A nanobody against a DUF3253 domain-containing protein

The surface covered by the nanobody on its target, a DUF3253 domain-containing protein from Alphaproteobacteria, consisted mainly of two helical stretches and the loop between them. It mixed charged and polar side chains with a few hydrophobic ones.

Target sequence: MSKASYVKRVVMTHDTEETEEPVIDPIAQSILDTLADGSALTVEQMAKVIGEQRKKPKDGPQLWRKYMQAVKQQAMHLGKTGKIEIVHKGVVVDPDNFKGRVHLHLKK

Starting nanobody: QVQLQESGGGLVQAGGSLRLSCAASGNISSIFHMGWYRQAPGKEREFVAGITSLFTNYADSVKGRFTISRDNAKNTVYLQMNSLKPEDTAVYYCAAKNLRARGLYWGQGTQVTVSS

A model of the two together, with the target as the first chain:
Amino acid sequence: MSKASYVKRVVMTHDTEETEEPVIDPIAQSILDTLADGSALTVEQMAKVIGEQRKKPKDGPQLWRKYMQAVKQQAMHLGKTGKIEIVHKGVVVDPDNFKGRVHLHLKK
Amino acid sequence: QVQLQESGGGLVQAGGSLRLSCAASGNISSIFHMGWYRQAPGKEREFVAGITSLFTNYADSVKGRFTISRDNAKNTVYLQMNSLKPEDTAVYYCAAKNLRARGLYWGQGTQVTVSS
């Protein structure tokens, strides 16, 4: 397992001046990890993946709905920082202003 | 730890059809996503189609022509490829990954050749 997968919280408690590693939001990281195979997913599909990643035995089948807004917010951020493209009907759209069904994929 | 066996590749005329199969075995209880990827000579491997218990998804280049499906009793995923074009010529790989999208498992690949 790479060091990145388990140092994320321990390293960031701190007291040092080595600061250039930005802490990425866990949902944003899940979006990037899921898209790494080159696939494209809708916001709803991504929310379903993330819901399953976070599902606990008591959660129902609709848990993914709770993540829809968080996924949208993180997709906007990733689009603005050049990590992904947000695509509507085959056209890359403004990450700050999109409507309807869009697909998310890694920016090449 | 997970073994994937593809079958169903071959040579076909443009406009024809093939059905690929991928049987999964081993420690498969952790697998969330199964899918098909392809690599033509001199090109990077690209995603073709994927299936989870929650949805299917397709590369734009194959939408409407390819259909992914899964038989959970046999732990087997299928790719029905219709209206084949010479551009679909590639080695097709089955892949599987767990829910955290880490540790992709790959089959050995099956050649699909579409002649014009």

All structures and binding effects described here were computed, not measured. Residues were numbered sequentially along each chain, without an antibody numbering scheme. Each design was made from, and compared with, the best one so far, called the baseline.

1. L54->I in CDR2 weakened the modelled interaction. Leucine had rested against the target's K48 and E52, whereas isoleucine reached only K48. Branching closer to the backbone probably fitted those long side chains less well, and a new contact between framework F47 and target G38 did not compensate.

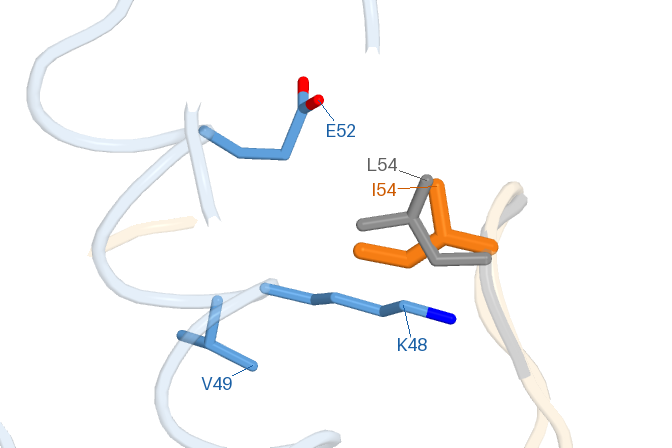
L54->I beside target K48, V49 and E52, with the old side chain in gray, the new one in orange and target residues in blue. Throughout, dashed lines are the polar contacts of just the one model drawn; the text goes by what most predictions agree on, which may be fewer bonds.

2. F32->Y in CDR1, with K97->R and A101->G in CDR3, left the modelled interaction about the same. Y32 settled against target V49, and R97 kept the salt bridge to target D37 while adding hydrogen bonds to the backbone of D33 and T34. Packing against target D33 passed from the binder's A101 to R102, but its L99 and R100 lost their hydrogen bonds to target Q53. Gains and losses may have cancelled, and the starting design remained the baseline.

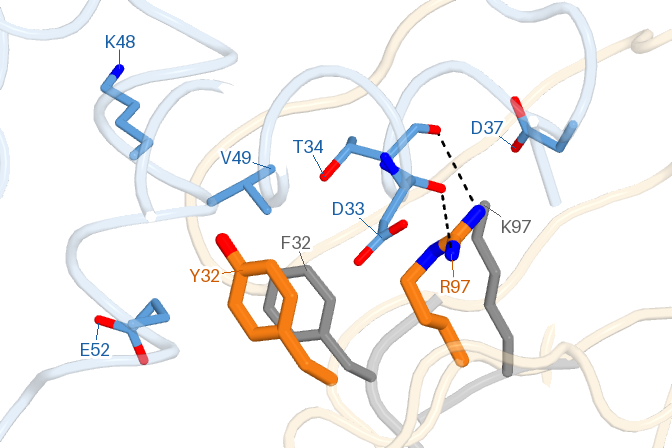
K97->R and F32->Y with target D33, T34, D37, K48, V49 and E52.

3. With H33->R in CDR1, the modelled interaction became stronger. Histidine had only grazed target D37, while arginine also reached T34, S39 and L41, all lightly. The binder's F32 gained contact with target Q53, although its N57 lost a hydrogen bond to A40, its K97 the salt bridge to D37, and its L99 contact with E52. A positive charge near the target's D37 plausibly helped, but the contacts alone did not explain the gain. R33 was carried forward.

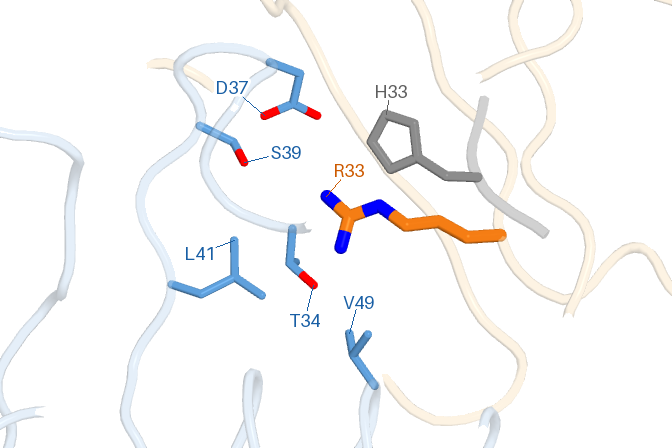
H33->R among target T34, D37, S39, L41 and V49.

4. L54->D gave a weaker modelled interaction. Aspartate still touched target K48, but it put a negative charge close to E52, where leucine had offered a nonpolar surface. Repulsion and poorer packing probably both contributed, even though the binder's L99 regained contact with target E52.

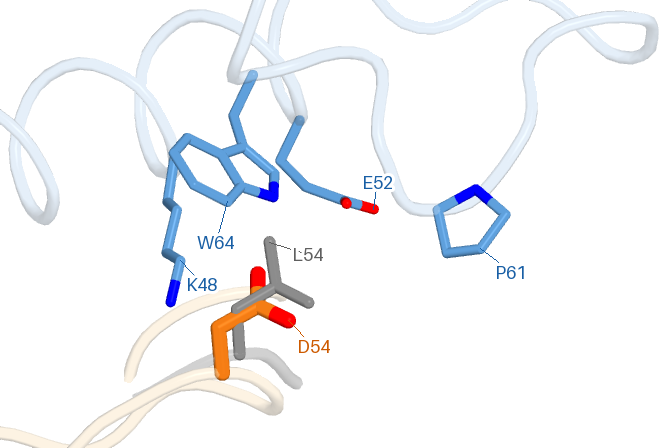
L54->D with target K48, E52, P61 and W64.

5. S53->A in CDR2 made no appreciable difference to the modelled interaction and was not kept. Serine had only brushed target E52 and alanine made no lasting contact, so the hydroxyl apparently contributed little.

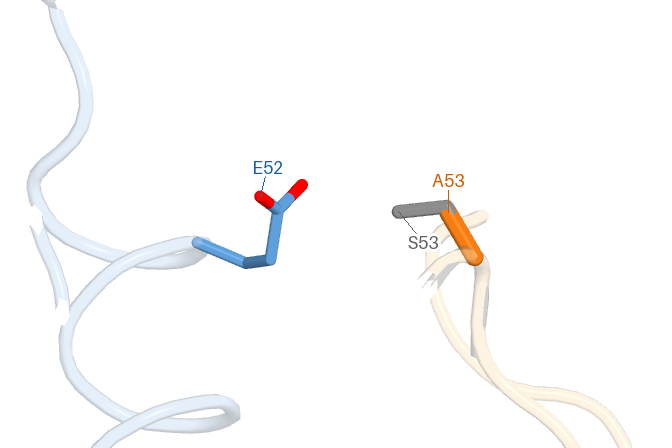
S53->A near target E52.

6. Combining F32->Y, F55->W and K97->Y made the modelled interaction far weaker. No reliable arrangement of the complex emerged, so the new contacts could not be read. In the baseline, F55 of CDR2 had sat among target L41, Q45, K48 and V49, F32 had leaned on target V49 and Q53, and K97 had made only glancing contacts. Tryptophan may have been too bulky, but this design could not separate the three mutations.

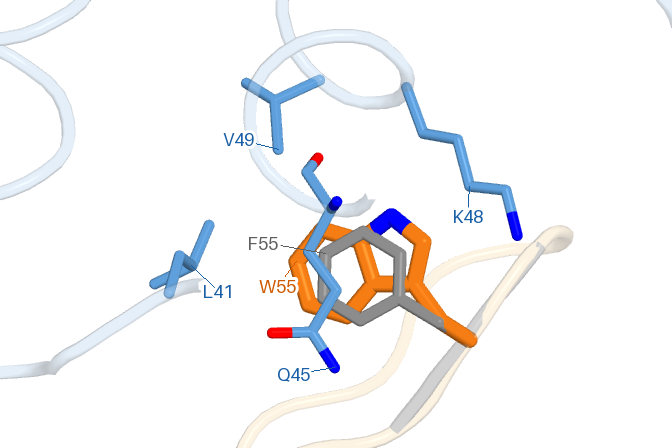
F55->W laid onto the earlier design's pose, with target L41, Q45, K48 and V49.

7. After R33->Y, the modelled interaction was much weaker, and the nanobody could not be placed with confidence. Arginine had lain close to target T34, D37, S39 and L41. A rigid, neutral ring larger than the original histidine may have been hard to accommodate there, and it also removed the positive charge near D37.

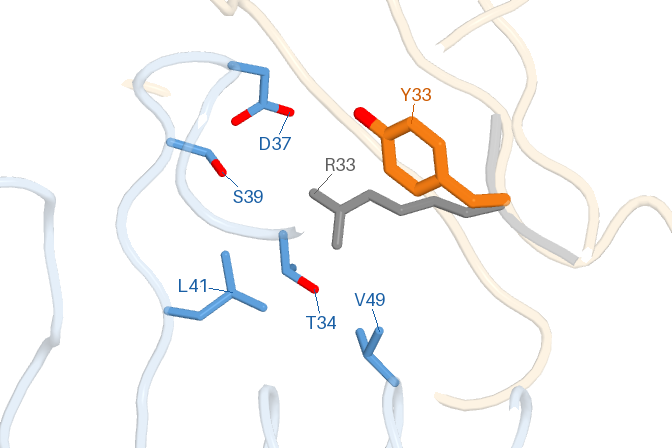
R33->Y overlaid on the earlier design's pose, with target T34, D37, S39, L41 and V49.

8. F55->T sharply weakened the modelled interaction and left no trustworthy pose. Phenylalanine had covered the patch formed by target L41, Q45, K48 and V49. Small, polar threonine presumably could not replace that broad hydrophobic contact.

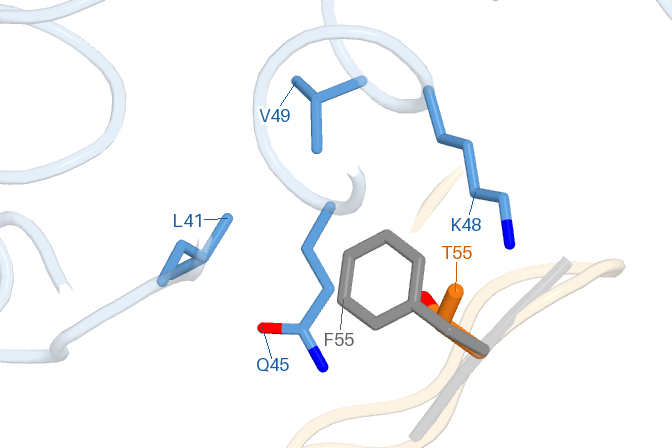
F55->T laid onto the earlier design's pose, beside target L41, Q45, K48 and V49.

9. The modelled interaction was essentially unchanged by F32->V. Valine gave up the ring's contacts with target V49 and Q53 and formed no steady ones of its own, suggesting that this packing was dispensable. The baseline kept F32.

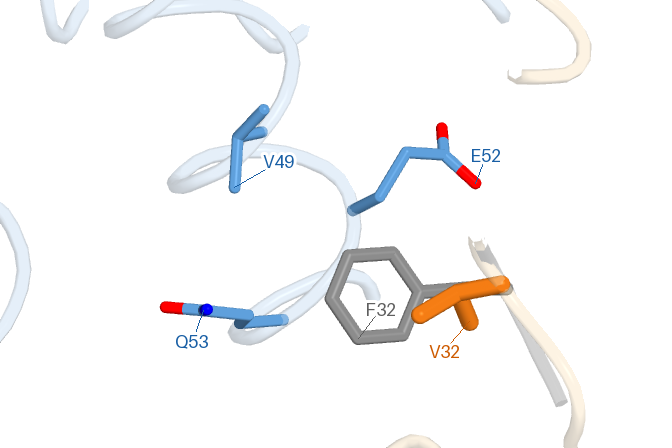
F32->V with target V49, E52 and Q53.

10. Together, S53->R, N57->D and A101->S strengthened the modelled interaction. R53 formed a salt bridge with target E52, though it also approached the like charge of target K55. D57 rested on target L41, replacing asparagine's light contacts with S39, A40, L41 and Q45. Binder position 101 had no steady contact before or after. No single mutation could be given the credit, and all three entered the baseline.

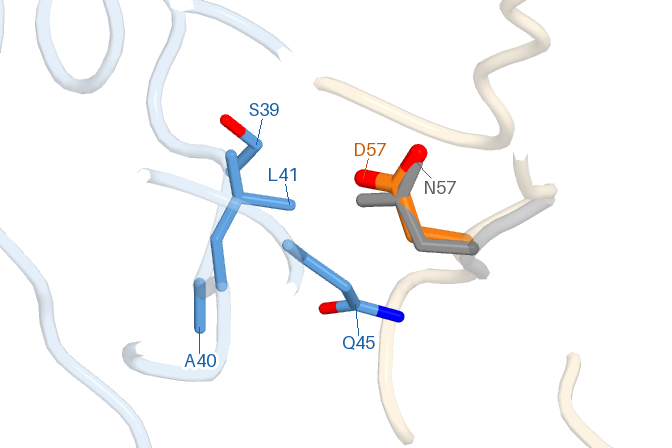
N57->D beside target S39, A40, L41 and Q45.

11. R100->H in CDR3 left the modelled interaction about where it was, and was not retained. Neither side chain engaged the target consistently in this comparison. Framework F47 lost its contact with target D37 at no evident cost.

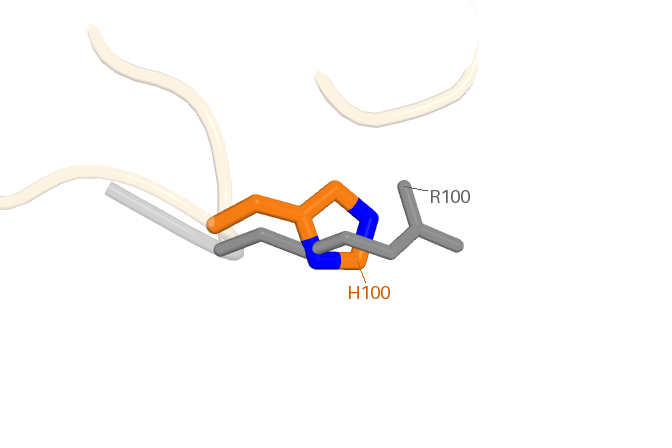
R100->H, with no target residue close enough to be drawn.

12. With the reversion D57->N, the modelled interaction held steady. Asparagine returned to skimming target S39, A40, L41 and Q45, while the binder's R33 gained a salt bridge to target D37 and its F47 lost contact there. Aspartate thus seemed unnecessary for the gain in design 10, although it stayed in the baseline.

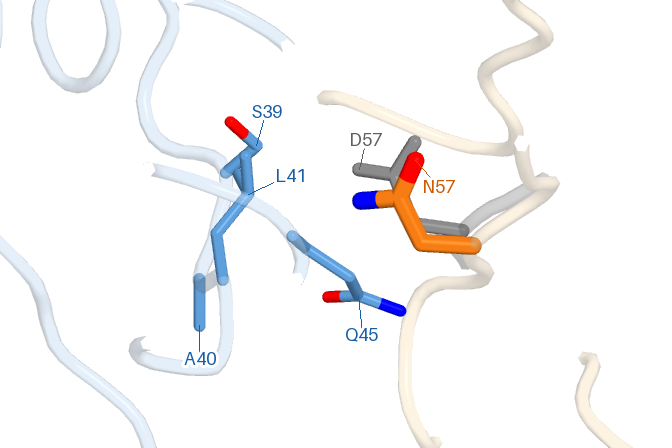
D57->N beside target S39, A40, L41 and Q45.

13. A far weaker modelled interaction followed from F55->Y, L99->E and R102->S, with no dependable pose to inspect. The mutations added a hydroxyl to the ring that had covered target L41 and V49, put an acid where leucine had grazed target E52 and Q53, and removed the arginine that had paired with target D33. Any of these could have hurt.

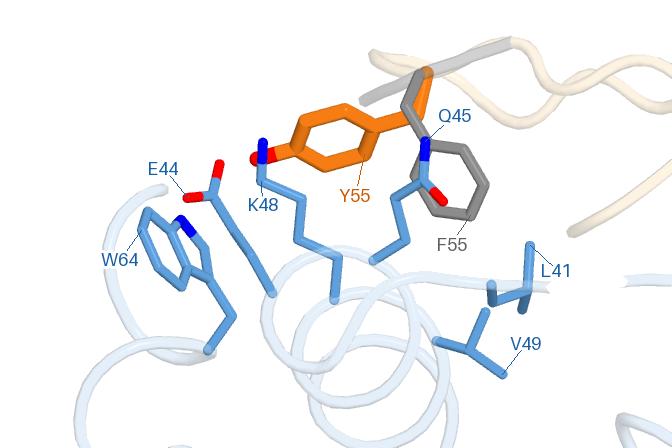
F55->Y laid onto the earlier design's pose, with target L41, E44, Q45, K48, V49 and W64.

14. G103->Y in CDR3 made the modelled interaction stronger and was carried forward. Neither glycine nor tyrosine touched the target steadily, so the effect was probably indirect, perhaps through the shape of the loop. The binder's R33 gained a salt bridge to target D37 and a hydrogen bond to S39, and its F32 traded target Q53 for E52. Meanwhile, target D37 lost a hydrogen bond from framework Y37 and its contact with framework F47.

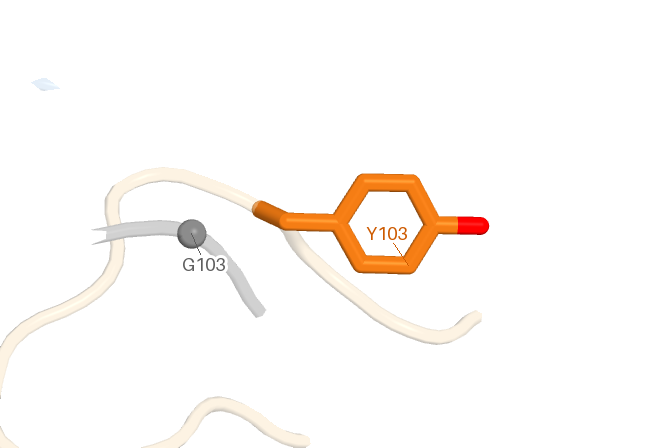
G103->Y, with no target residue near enough to be shown.

15. The reversion R53->S had little effect on the modelled interaction, although it removed the salt bridge to target E52. The baseline kept R53. Two mutations from design 10 had now each been undone without a clear penalty, but A101->S was never tested alone, so the source of that gain stayed unresolved.

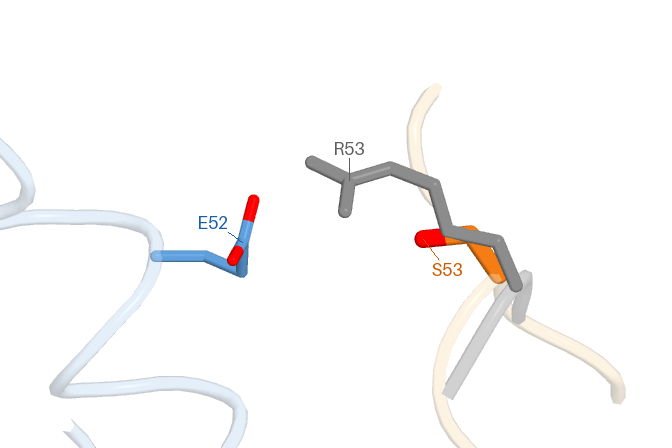
R53->S near target E52.

16. The modelled interaction weakened with L54->Y. Tyrosine preserved the packing against target K48 and E52 and added a hydrogen bond to E52. Elsewhere, the binder's K97 lost its salt bridge to target D37, which had re-formed in the baseline. The larger ring may have disturbed how the nanobody sat, and like isoleucine and aspartate it did not match leucine.

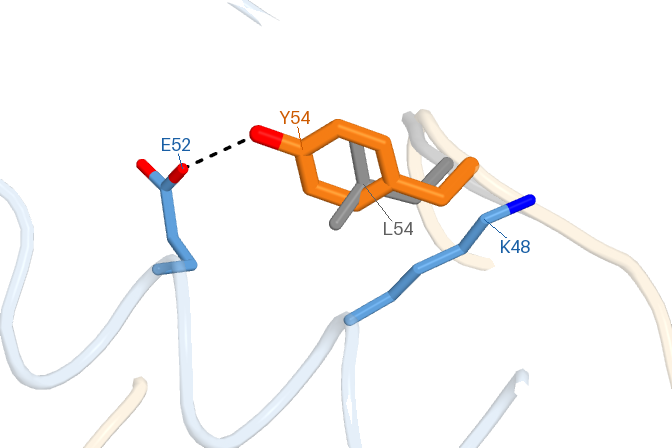
L54->Y against target K48 and E52.

17. On its own, F55->Y made the modelled interaction much weaker. Tyrosine still touched target L41, Q45 and V49, but it lost K48 and the nanobody shifted. Hydrogen bonds from the binder's R33 to target S39 and from its T56 backbone to target Q45 disappeared, as did contact between its F32 and target E52. New packing by binder R33, L54 and D57, against target D37, V49 and S39 respectively, did not make up for this. The patch apparently had little tolerance for an added hydroxyl, which could also have sufficed to explain design 13.

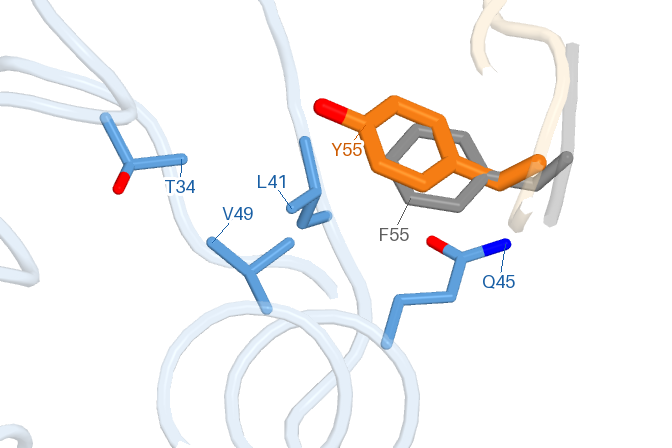
F55->Y with the old binder laid onto the new pose, showing target T34, L41, Q45 and V49.

The best overall was design 14, which carried H33->R, S53->R, N57->D, A101->S and G103->Y. Its modelled interaction was far stronger than that of the starting nanobody, and its interface was predicted with confidence.

Final nanobody: QVQLQESGGGLVQAGGSLRLSCAASGNISSIFRMGWYRQAPGKEREFVAGITRLFTDYADSVKGRFTISRDNAKNTVYLQMNSLKPEDTAVYYCAAKNLRSRYLYWGQGTQVTVSS

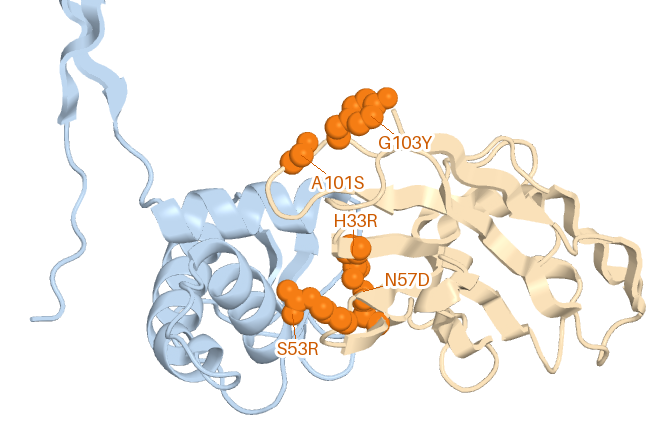
The whole final complex, with the target in pale blue, the binder in pale orange and the side chains that differ from the start as orange spheres.

Against this target, the predictions favored a closely fitted hydrophobic pair in CDR2: phenylalanine at 55 over target L41, Q45, K48 and V49, and leucine at 54 against target K48 and E52. They also favored arginine at binder position 33, reaching target D37 and S39. The binder's K97 and R102 supplied further positive charge opposite target D37 and D33, though neither was mutated alone, while framework Y37 and F47 covered the target from D37 to S39. Tyrosine at binder position 103 was preferred to glycine despite making no steady contact.

Binder positions 32, 53, 57 and 100 tolerated the single mutations tried, even when a visible contact vanished. The predictions argued against tyrosine at 33, against isoleucine, aspartate or tyrosine at 54, and against shrinking the ring at 55 to threonine or giving it a hydroxyl.